A single lysine on a target helix, paired with two acidic side chains from an antibody, is the landmark of this site. Around it lies a helical surface rich in leucine. The target is a winged helix family transcriptional regulator from Helicobacter pylori, and the binder is an antibody Fv.

Target sequence: MNVKGKKEILAPKTAQLLEYFLEHKGQIISSQALENNLWEQAIDDSTLRTYIKVLRKLLGKDCIETHKGVGYRFNPL

Starting design: VH: EVQLVESGGGLVQPGGSLRLSCAASGFTISYYQMHWVRQSPGKGLEWVARILPIASIARYADSVKGRFTISADTSKNTAYLQMNSLRAEDTAIYYCSRAMDMDVIVPQYWGQGTLVTVSS VL: DIQMTQSPILLSASVGDRVTITCRASQDIDDDLAWYQQRTNGSPRLLIYSASNLQSGVPSRFSGSRSGTDFTLTISSLQPEDEADYYCQQYESDPYTFGAGTKVEIK

Predicted complex (target, then binder):
């Protein structure tokens, strides 16, 4: 199945993570919720942090807040 | 194959306006960082603006803030640069560029450019 | 803004020479440094990304390296088709500044 009129492109985790944040703007999302909703198998927190680093470069560093011990919040304003 | 085609350049008087287009093919622009970069003999290559279309998040060089607006229309697979209050120093070849990948944001793909001349 | 100080401005060398172009960043940019080639009347062409990663389709005589905030593009054996302008660009933080460029001439 082609997404957006091209050959099927598997959504990379960065795109999935971005879409999840866009759907939950302004909400603090726990690290565990992010991991459970986007990966079907257990991952370590360092994997999630790598994708958050990529998103910060993509969006601007101020768009994603770290809430230490809790999770992250997407605030594009 | 990834292709970017710039258009909309031309001759305009100082204080005037112009809209550049970057028509993309071979990919869908929604998830890719899109850039405008300009080049002039006096200033070389100068980054102008970037947008991530799906999030509608844009960033600008200080020299163009308040005068230029980058935008994208995902239904037309096209990025735009609206240039207002043009000045002589805005005279340049304007390139559109796309990041290498969704995750690897280095500008890799470049169009052929469109010439903007701001002169009385 | 991060300044990218590129040197030399002009480099004249013979076919077969090893040539080196340097960019220094005014602050830490991690490995977020690219090198571009631009031939007369051409658009920029990506050679190196992430300081040292060779882009697909670029000849292996091109290489990049980093020491702190100093970045180097090396052409191990200069070829006639390498006559061009070369630019570095940082993409660590906005604005994504370029170096002023290096013109490489074959003498």
């Amino acid at each position: 199945m082609n997404v957006k009129g091209k050959k099927e492109i598997l959504a990379p985790k960065t795109a999935q993570l971005l879409e999840y944040f866009l759907e939950h703007k302004g909400q603090i999302i726990s690290s565990q919720a992010l991991e459970n909703n986007l990966w079907e198998q257990a991952i370590d927190d360092s994997t999630l942090r790598t994708y958050i680093k990529v998103l910060r470069k993509l969006l601007g560093k101020d768009c994603i807040e770290t809430h230490k011990g809790v999770g992250y919040r997407f605030n594009p304003l | 194959e990834v292709q970017l085609v710039e258009s909309g350049g031309g001759l305009v008087q100082p204080g005037g306006s112009l809209r550049l287009s970057c028509a993309a093919s071979g990919f869908t622009i929604s998830y890719y960082q899109m850039h405008w970069v300009r080049q002039s003999p006096g200033k070389g290559l100068e980054w102008v603006a970037r947008i991530l279309p799906i999030a509608s998040i844009a960033r600008y060089a200080d020299s163009v803030k308040g005068r230029f607006t980058i935008s994208a229309d995902t239904s037309k697979n096209t990025a735009y640069l609206q240039m207002n209050s043009l000045r002589a120093e805005d005279t340049a070849i304007y390139y559109c560029s796309r990041a290498m990948d969704m995750d690897v944001i280095v500008p890799q793909y470049w169009g052929q450019g469109t010439l903007v001349t701001v002169s009385s | 803004d991060i300044q990218m100080t590129q040197s030399p401005i002009l480099l004249s060398a013979s076919v077969g020479d090893r040539v080196t172009i340097t960019c220094r960043a005014s602050q830490d940019i991690d490995d977020d440094l690219a090198w571009y080639q631009q031939r007369t009347n051409g658009s920029p062409r990506l050679l190196i990304y992430s300081a040292s990663n060779l882009q697909s389709g670029v000849p292996s005589r091109f290489s990049g390296s980093r020491s702190g905030t100093d970045f180097t593009l090396t052409i191990s054996s200069l070829q006639p088709e390498d006559e061009a302008d070369y630019y570095c660009q940082q993409y660590e933080s906005d604005p994504y500044t370029f170096g002023a460029g290096t013109k490489v001439e074959i003498k």

Nothing here is measured: both the structures and the outcomes are computed predictions. Binder residues carry HC or LC for the heavy or light chain and are numbered sequentially along each, while residues without a prefix belong to the target. Each candidate is made from, and compared with, the best design so far, called the template.

At the start, the lysine, Lys57, forms salt bridges with LC Asp32 and LC Glu92. HC Gln33 and HC Arg50 hydrogen bond to the backbone of Leu58, while HC Leu52, HC Ile54 and HC Ile57 cover target leucines. HC Tyr31 meets Ala15 and Glu19, and HC Asp103 meets Thr14.

## Candidate 1

Q: What does HC G26E do, putting an acidic side chain in place of a glycine in CDR-H1?

A: The calculation is about indifferent, and the template stays. Neither residue holds a steady contact with the target. Elsewhere, packing against Thr14 passes from HC Asp103 to HC Met102, with no evident benefit.

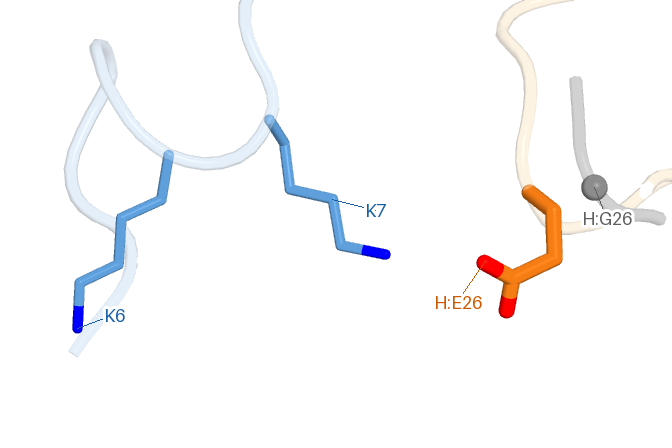
HC G26E is shown with the old residue in gray, the new one in orange, and target Lys6 and Lys7 in blue. Here and below, any dashes link polar atoms that lie close in one sampled model; the text counts only contacts that most of the models share.

## Candidate 2

Q: How does LC Y96P fare, exchanging a CDR-L3 tyrosine for proline?

A: It is inferior by the score and is dropped. LC Tyr96 only grazes Lys57, yet with proline the binder can no longer be placed reliably on the target. The tyrosine may support the loop or the pairing of the chains, or proline may distort the backbone.

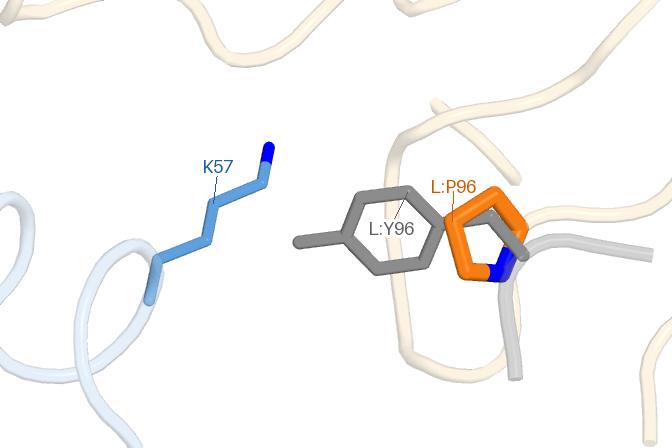
LC Y96P is shown with target Lys57.

## Candidate 3

Q: And what of a proline in CDR-L1, through LC D30P?

A: The result is about level by the score, so the template is unchanged. LC Asp30 just brushes Lys53, and proline has no lasting contact. HC Gln33 also stops packing against Leu58, and HC Ile105 against Lys57, which suggests that these contacts matter little here.

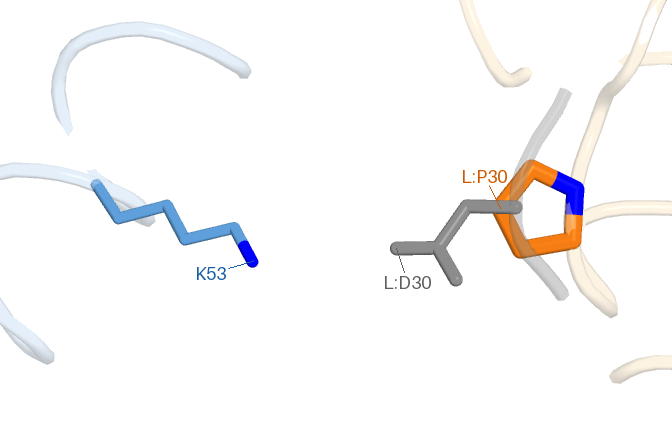
LC D30P is shown with target Lys53.

## Candidate 4

Q: What follows from HC D101N, which turns a CDR-H3 acid into its amide?

A: The calculation favors it, and it becomes the template. Neither residue steadily touches the target, and the only contact changes are the same two losses seen in candidate 3, so contacts do not explain the gain. Asparagine keeps the shape of aspartate without its charge, which may suit the loop itself.

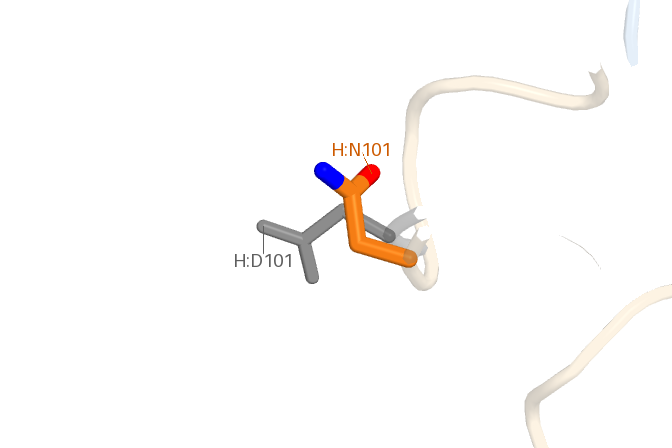
HC D101N is shown with no target residue near enough to draw.

## Candidate 5

Q: How does the site respond to HC I57T, a smaller and more polar side chain in CDR-H2?

A: This mutation is disfavored by the calculation and is not kept. HC Ile57 rests against Leu59, Cys63, Phe74 and Pro76, whereas threonine only skims the first two. HC Arg59 also loses its hydrogen bond to the Leu59 backbone, and HC Asp103 its packing against Thr14. A hydroxyl is probably a poor substitute for hydrocarbon on this nonpolar patch.

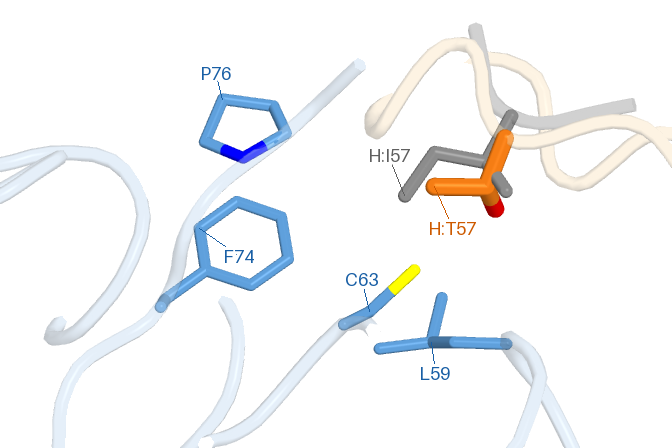
HC I57T is shown with target Leu59, Cys63, Phe74 and Pro76.

## Candidate 6

Q: What happens when LC Y91K brings a positive charge into CDR-L3?

A: The candidate is inferior by the score, and the tyrosine stays. LC Tyr91 lightly touches Lys57, while the new lysine finds no steady partner. HC Ile57 loses Cys63, and HC Asp103 stops packing against Thr14 and Val54. A positive charge plausibly sits badly near the target's own lysine.

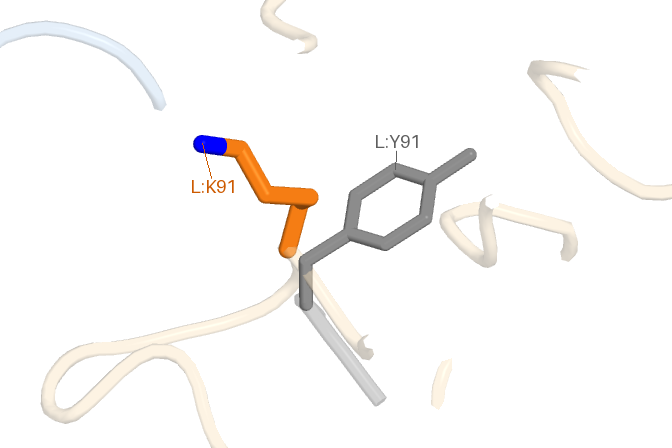
LC Y91K is shown with no target residue in drawing range.

## Candidate 7

Q: What if the same position takes leucine, as LC Y91L?

A: It roughly ties with the template by the score and is not adopted. The light touch on Lys57 becomes a hydrogen bond from the backbone of LC Leu91. The LC Glu92 backbone bonds to Lys57 too, and HC Leu52 reaches Leu18. Since losing the ring is tolerated, charge looks the likelier problem in candidate 6.

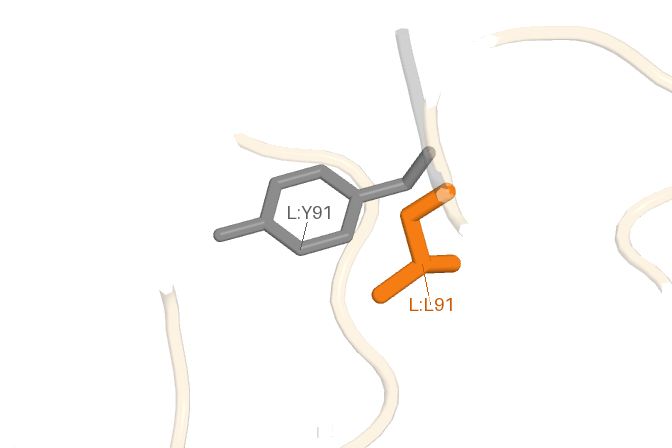
LC Y91L is shown with no target residue close enough to include.

## Candidate 8

Q: What comes of HC D103Q, which replaces a CDR-H3 acid with a longer, neutral amide?

A: It is superior by the score and becomes the template. Glutamine keeps the hydrogen bond to Thr14 and the packing against Val54, though it no longer packs against Thr14. HC Gln33 and HC Leu52 gain packing with Leu58, and HC Arg59 trades its bond to the Leu59 backbone for a salt bridge with Asp62. An amide is probably easier than a carboxylate to shield from water beside a valine.

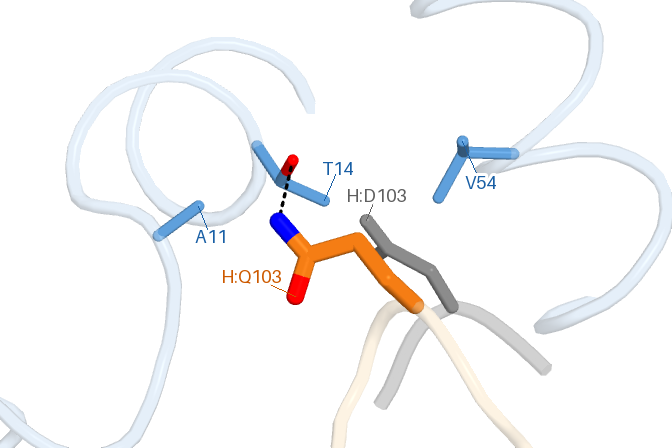
HC D103Q is shown with target Ala11, Thr14 and Val54.

## Candidate 9

Q: Further along CDR-H3, what is the effect of HC V106P?

A: The calculation strongly disfavors it, so valine remains. Neither residue has a steady target contact. However, HC Met102 loses its packing against Thr14 and LC Glu92 its salt bridge with Lys61, while HC Arg59 regains its bond to the Leu59 backbone. Proline restricts the backbone and removes a hydrogen bond donor, so it may reshape the loop.

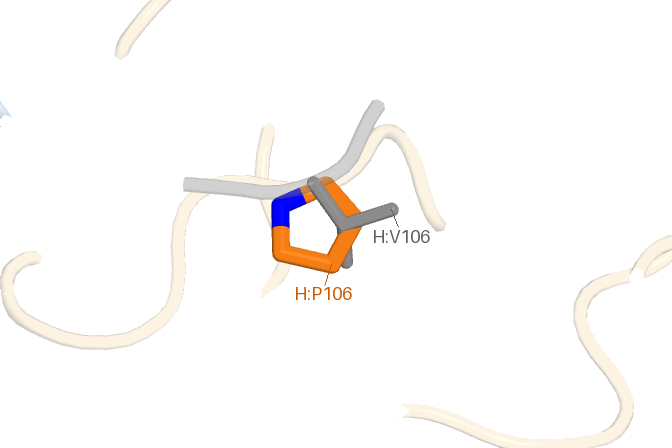
HC V106P is shown with no target residue near enough to appear.

## Candidate 10

Q: How does HC L52P, in CDR-H2, compare with the template?

A: It is far inferior by the score and is discarded. HC Leu52 lies against Leu58 and Leu59 in the middle of the site, and with proline the prediction settles on no dependable arrangement. Lost hydrophobic packing and a strained backbone could both contribute.

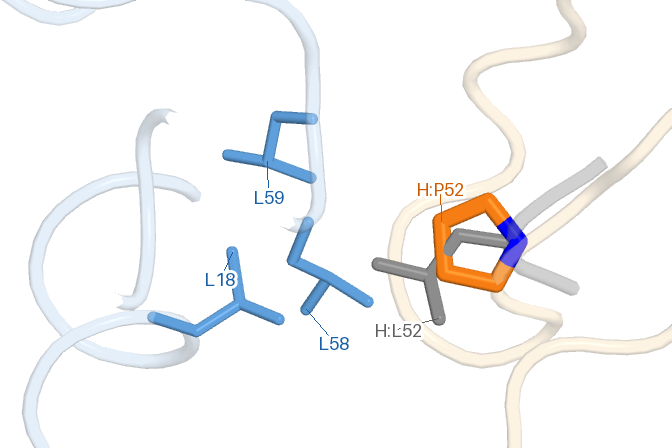
HC L52P is shown with target Leu18, Leu58 and Leu59.

## Candidate 11

Q: What does HC Y31L do, swapping an aromatic side chain for an aliphatic one in CDR-H1?

A: It is heavily disfavored by the calculation, and the template stands. HC Tyr31 lies across Ala15, Leu18 and Glu19 and hydrogen bonds to Glu19. With leucine, the placement of the binder becomes uncertain. This helix seems to call for a broad ring with a polar tip, and leucine offers neither.

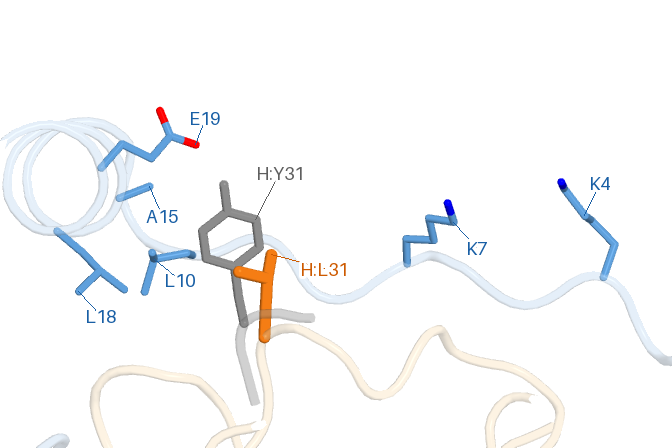
HC Y31L is shown with target residues including Ala15, Leu18 and Glu19.

## Candidate 12

Q: Where does HC N101S lead, shortening the new CDR-H3 asparagine to serine?

A: By the score it is inferior, so asparagine is retained. Again, neither residue steadily contacts the target. HC Gln33 loses packing with Leu58, while HC Gln103 gains it with Thr14 and HC Arg59 bonds to the Leu59 backbone. These shifts give no clear explanation, but serine is also neutral, so asparagine apparently offers more than a lack of charge.

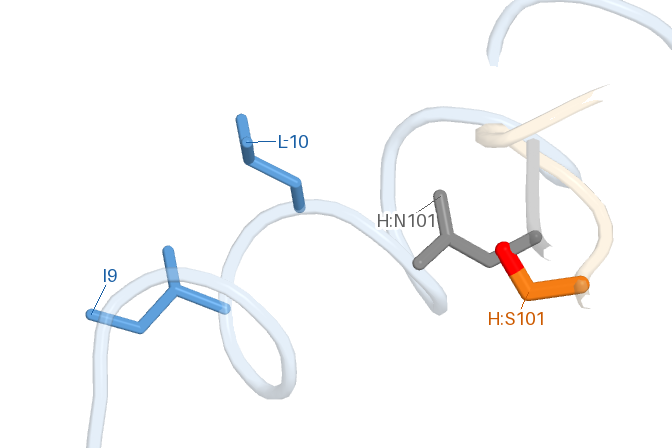
HC N101S is shown with target Ile9 and Leu10.

## Candidate 13

Q: What is the result of HC I57V, which removes one carbon and keeps the side chain nonpolar?

A: The calculation disfavors it, and isoleucine stays. Valine still meets Leu59 and Cys63 but falls short of Phe74 and Pro76. Together with the threonine result, this suggests that reach across the patch matters in this template.

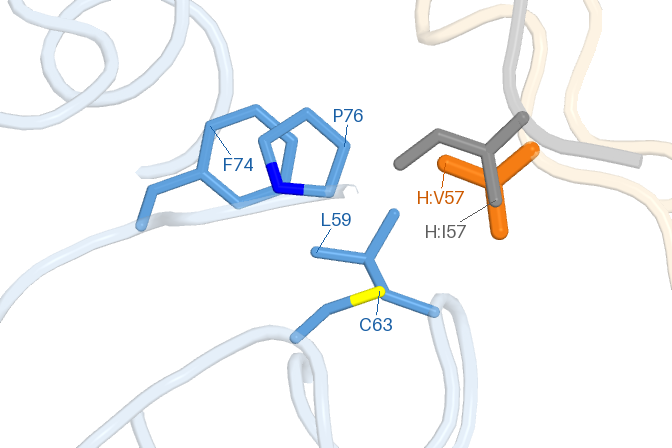
HC I57V is shown with target Leu59, Cys63, Phe74 and Pro76.

## Candidate 14

Q: What happens when LC P95T takes a proline out of CDR-L3?

A: The mutation is favored by the calculation and joins the template. Neither proline nor threonine holds a target contact, but their neighbours gain some. LC Asp94 settles against Gly60 and bonds to the Lys61 backbone, and the LC Glu92 backbone bonds to Lys61, although HC Arg59 loses its salt bridge with Asp62. A freer backbone may let CDR-L3 fit this target loop.

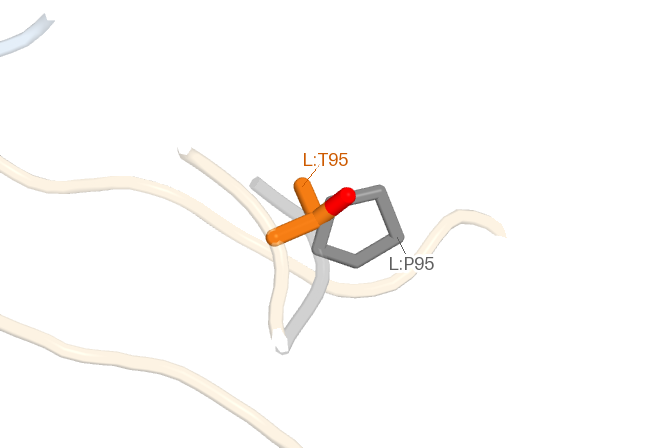
LC P95T is shown with no target residue close enough to draw.

## Candidate 15

Q: What do HC Y32L, HC I57A and HC I105T do together, one in each heavy chain CDR?

A: The combination is superior by the score, and all three are carried forward. HC position 32 has no steady target contact before or after. HC Ala57 keeps Leu59 but gives up Cys63, Phe74 and Pro76, and HC Thr105 only grazes Lys57 and Leu58, where isoleucine packs against Lys57.

Elsewhere, HC Gln33 loses packing with Leu58 but bonds to the Lys57 backbone, HC Arg59 recovers its salt bridge with Asp62, and HC Met102 reaches Leu18. Smaller side chains may let the binder seat differently, offsetting the lost reach at HC position 57. No single mutation can take the credit, and the alanine could even be a cost that the others outweigh.

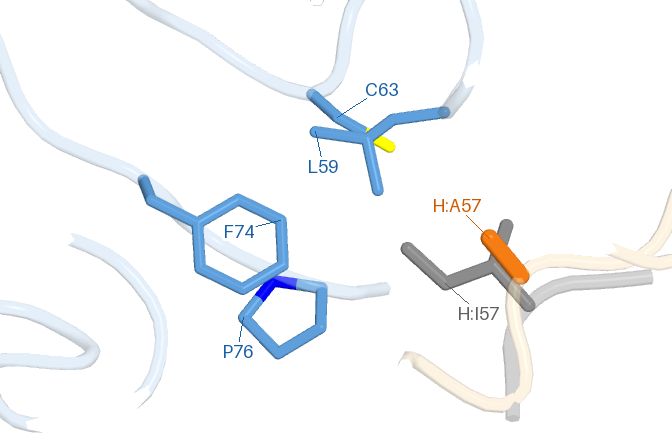
HC I57A is shown with target Leu59, Cys63, Phe74 and Pro76.

## The resulting design

Candidate 15 is the best overall, far superior to the start by the score and with a confidently predicted interface. It carries HC Y32L, HC I57A, HC D101N, HC D103Q, HC I105T and LC P95T.

Final design: VH: EVQLVESGGGLVQPGGSLRLSCAASGFTISYLQMHWVRQSPGKGLEWVARILPIASAARYADSVKGRFTISADTSKNTAYLQMNSLRAEDTAIYYCSRAMNMQVTVPQYWGQGTLVTVSS VL: DIQMTQSPILLSASVGDRVTITCRASQDIDDDLAWYQQRTNGSPRLLIYSASNLQSGVPSRFSGSRSGTDFTLTISSLQPEDEADYYCQQYESDTYTFGAGTKVEIK

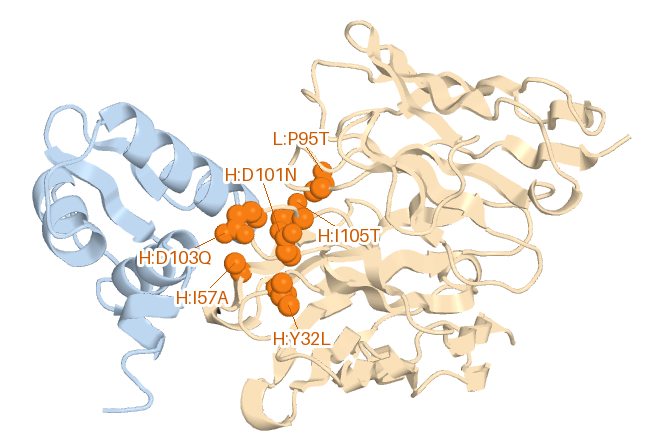
The final complex is shown with the target in pale blue, the binder in pale orange, and side chains that differ from the start as orange spheres.

## What the target asks of a binder

The predictions favor a hydrophobic centre, with HC Leu52 on Leu58 and Leu59, beside the ring and hydroxyl of HC Tyr31 at Ala15, Leu18 and Glu19. HC Ile54 and HC Met102 extend the packing, and HC Gln33 and HC Arg50 bond to the target backbone. Salt bridges join LC Asp32 to Lys57, LC Glu92 to Lys61 and HC Arg59 to Asp62. These supporting roles come from the modelled structure and are not tested by mutation.

In CDR-H3 the calculation prefers neutral amides: HC Gln103 facing Thr14 and Val54, and HC Asn101, which has no steady contact. In CDR-L3 it prefers threonine to proline at LC position 95. At HC position 57, isoleucine is favored over valine and threonine, and alanine is supported only alongside its two companion mutations.

The predictions argue against lysine at LC position 91, leucine at HC position 31, and proline at HC positions 52 and 106 or LC position 96. Several of these positions hardly touch the target, so the favored design appears to depend on residues that shape the loops as well as on those that make the contacts.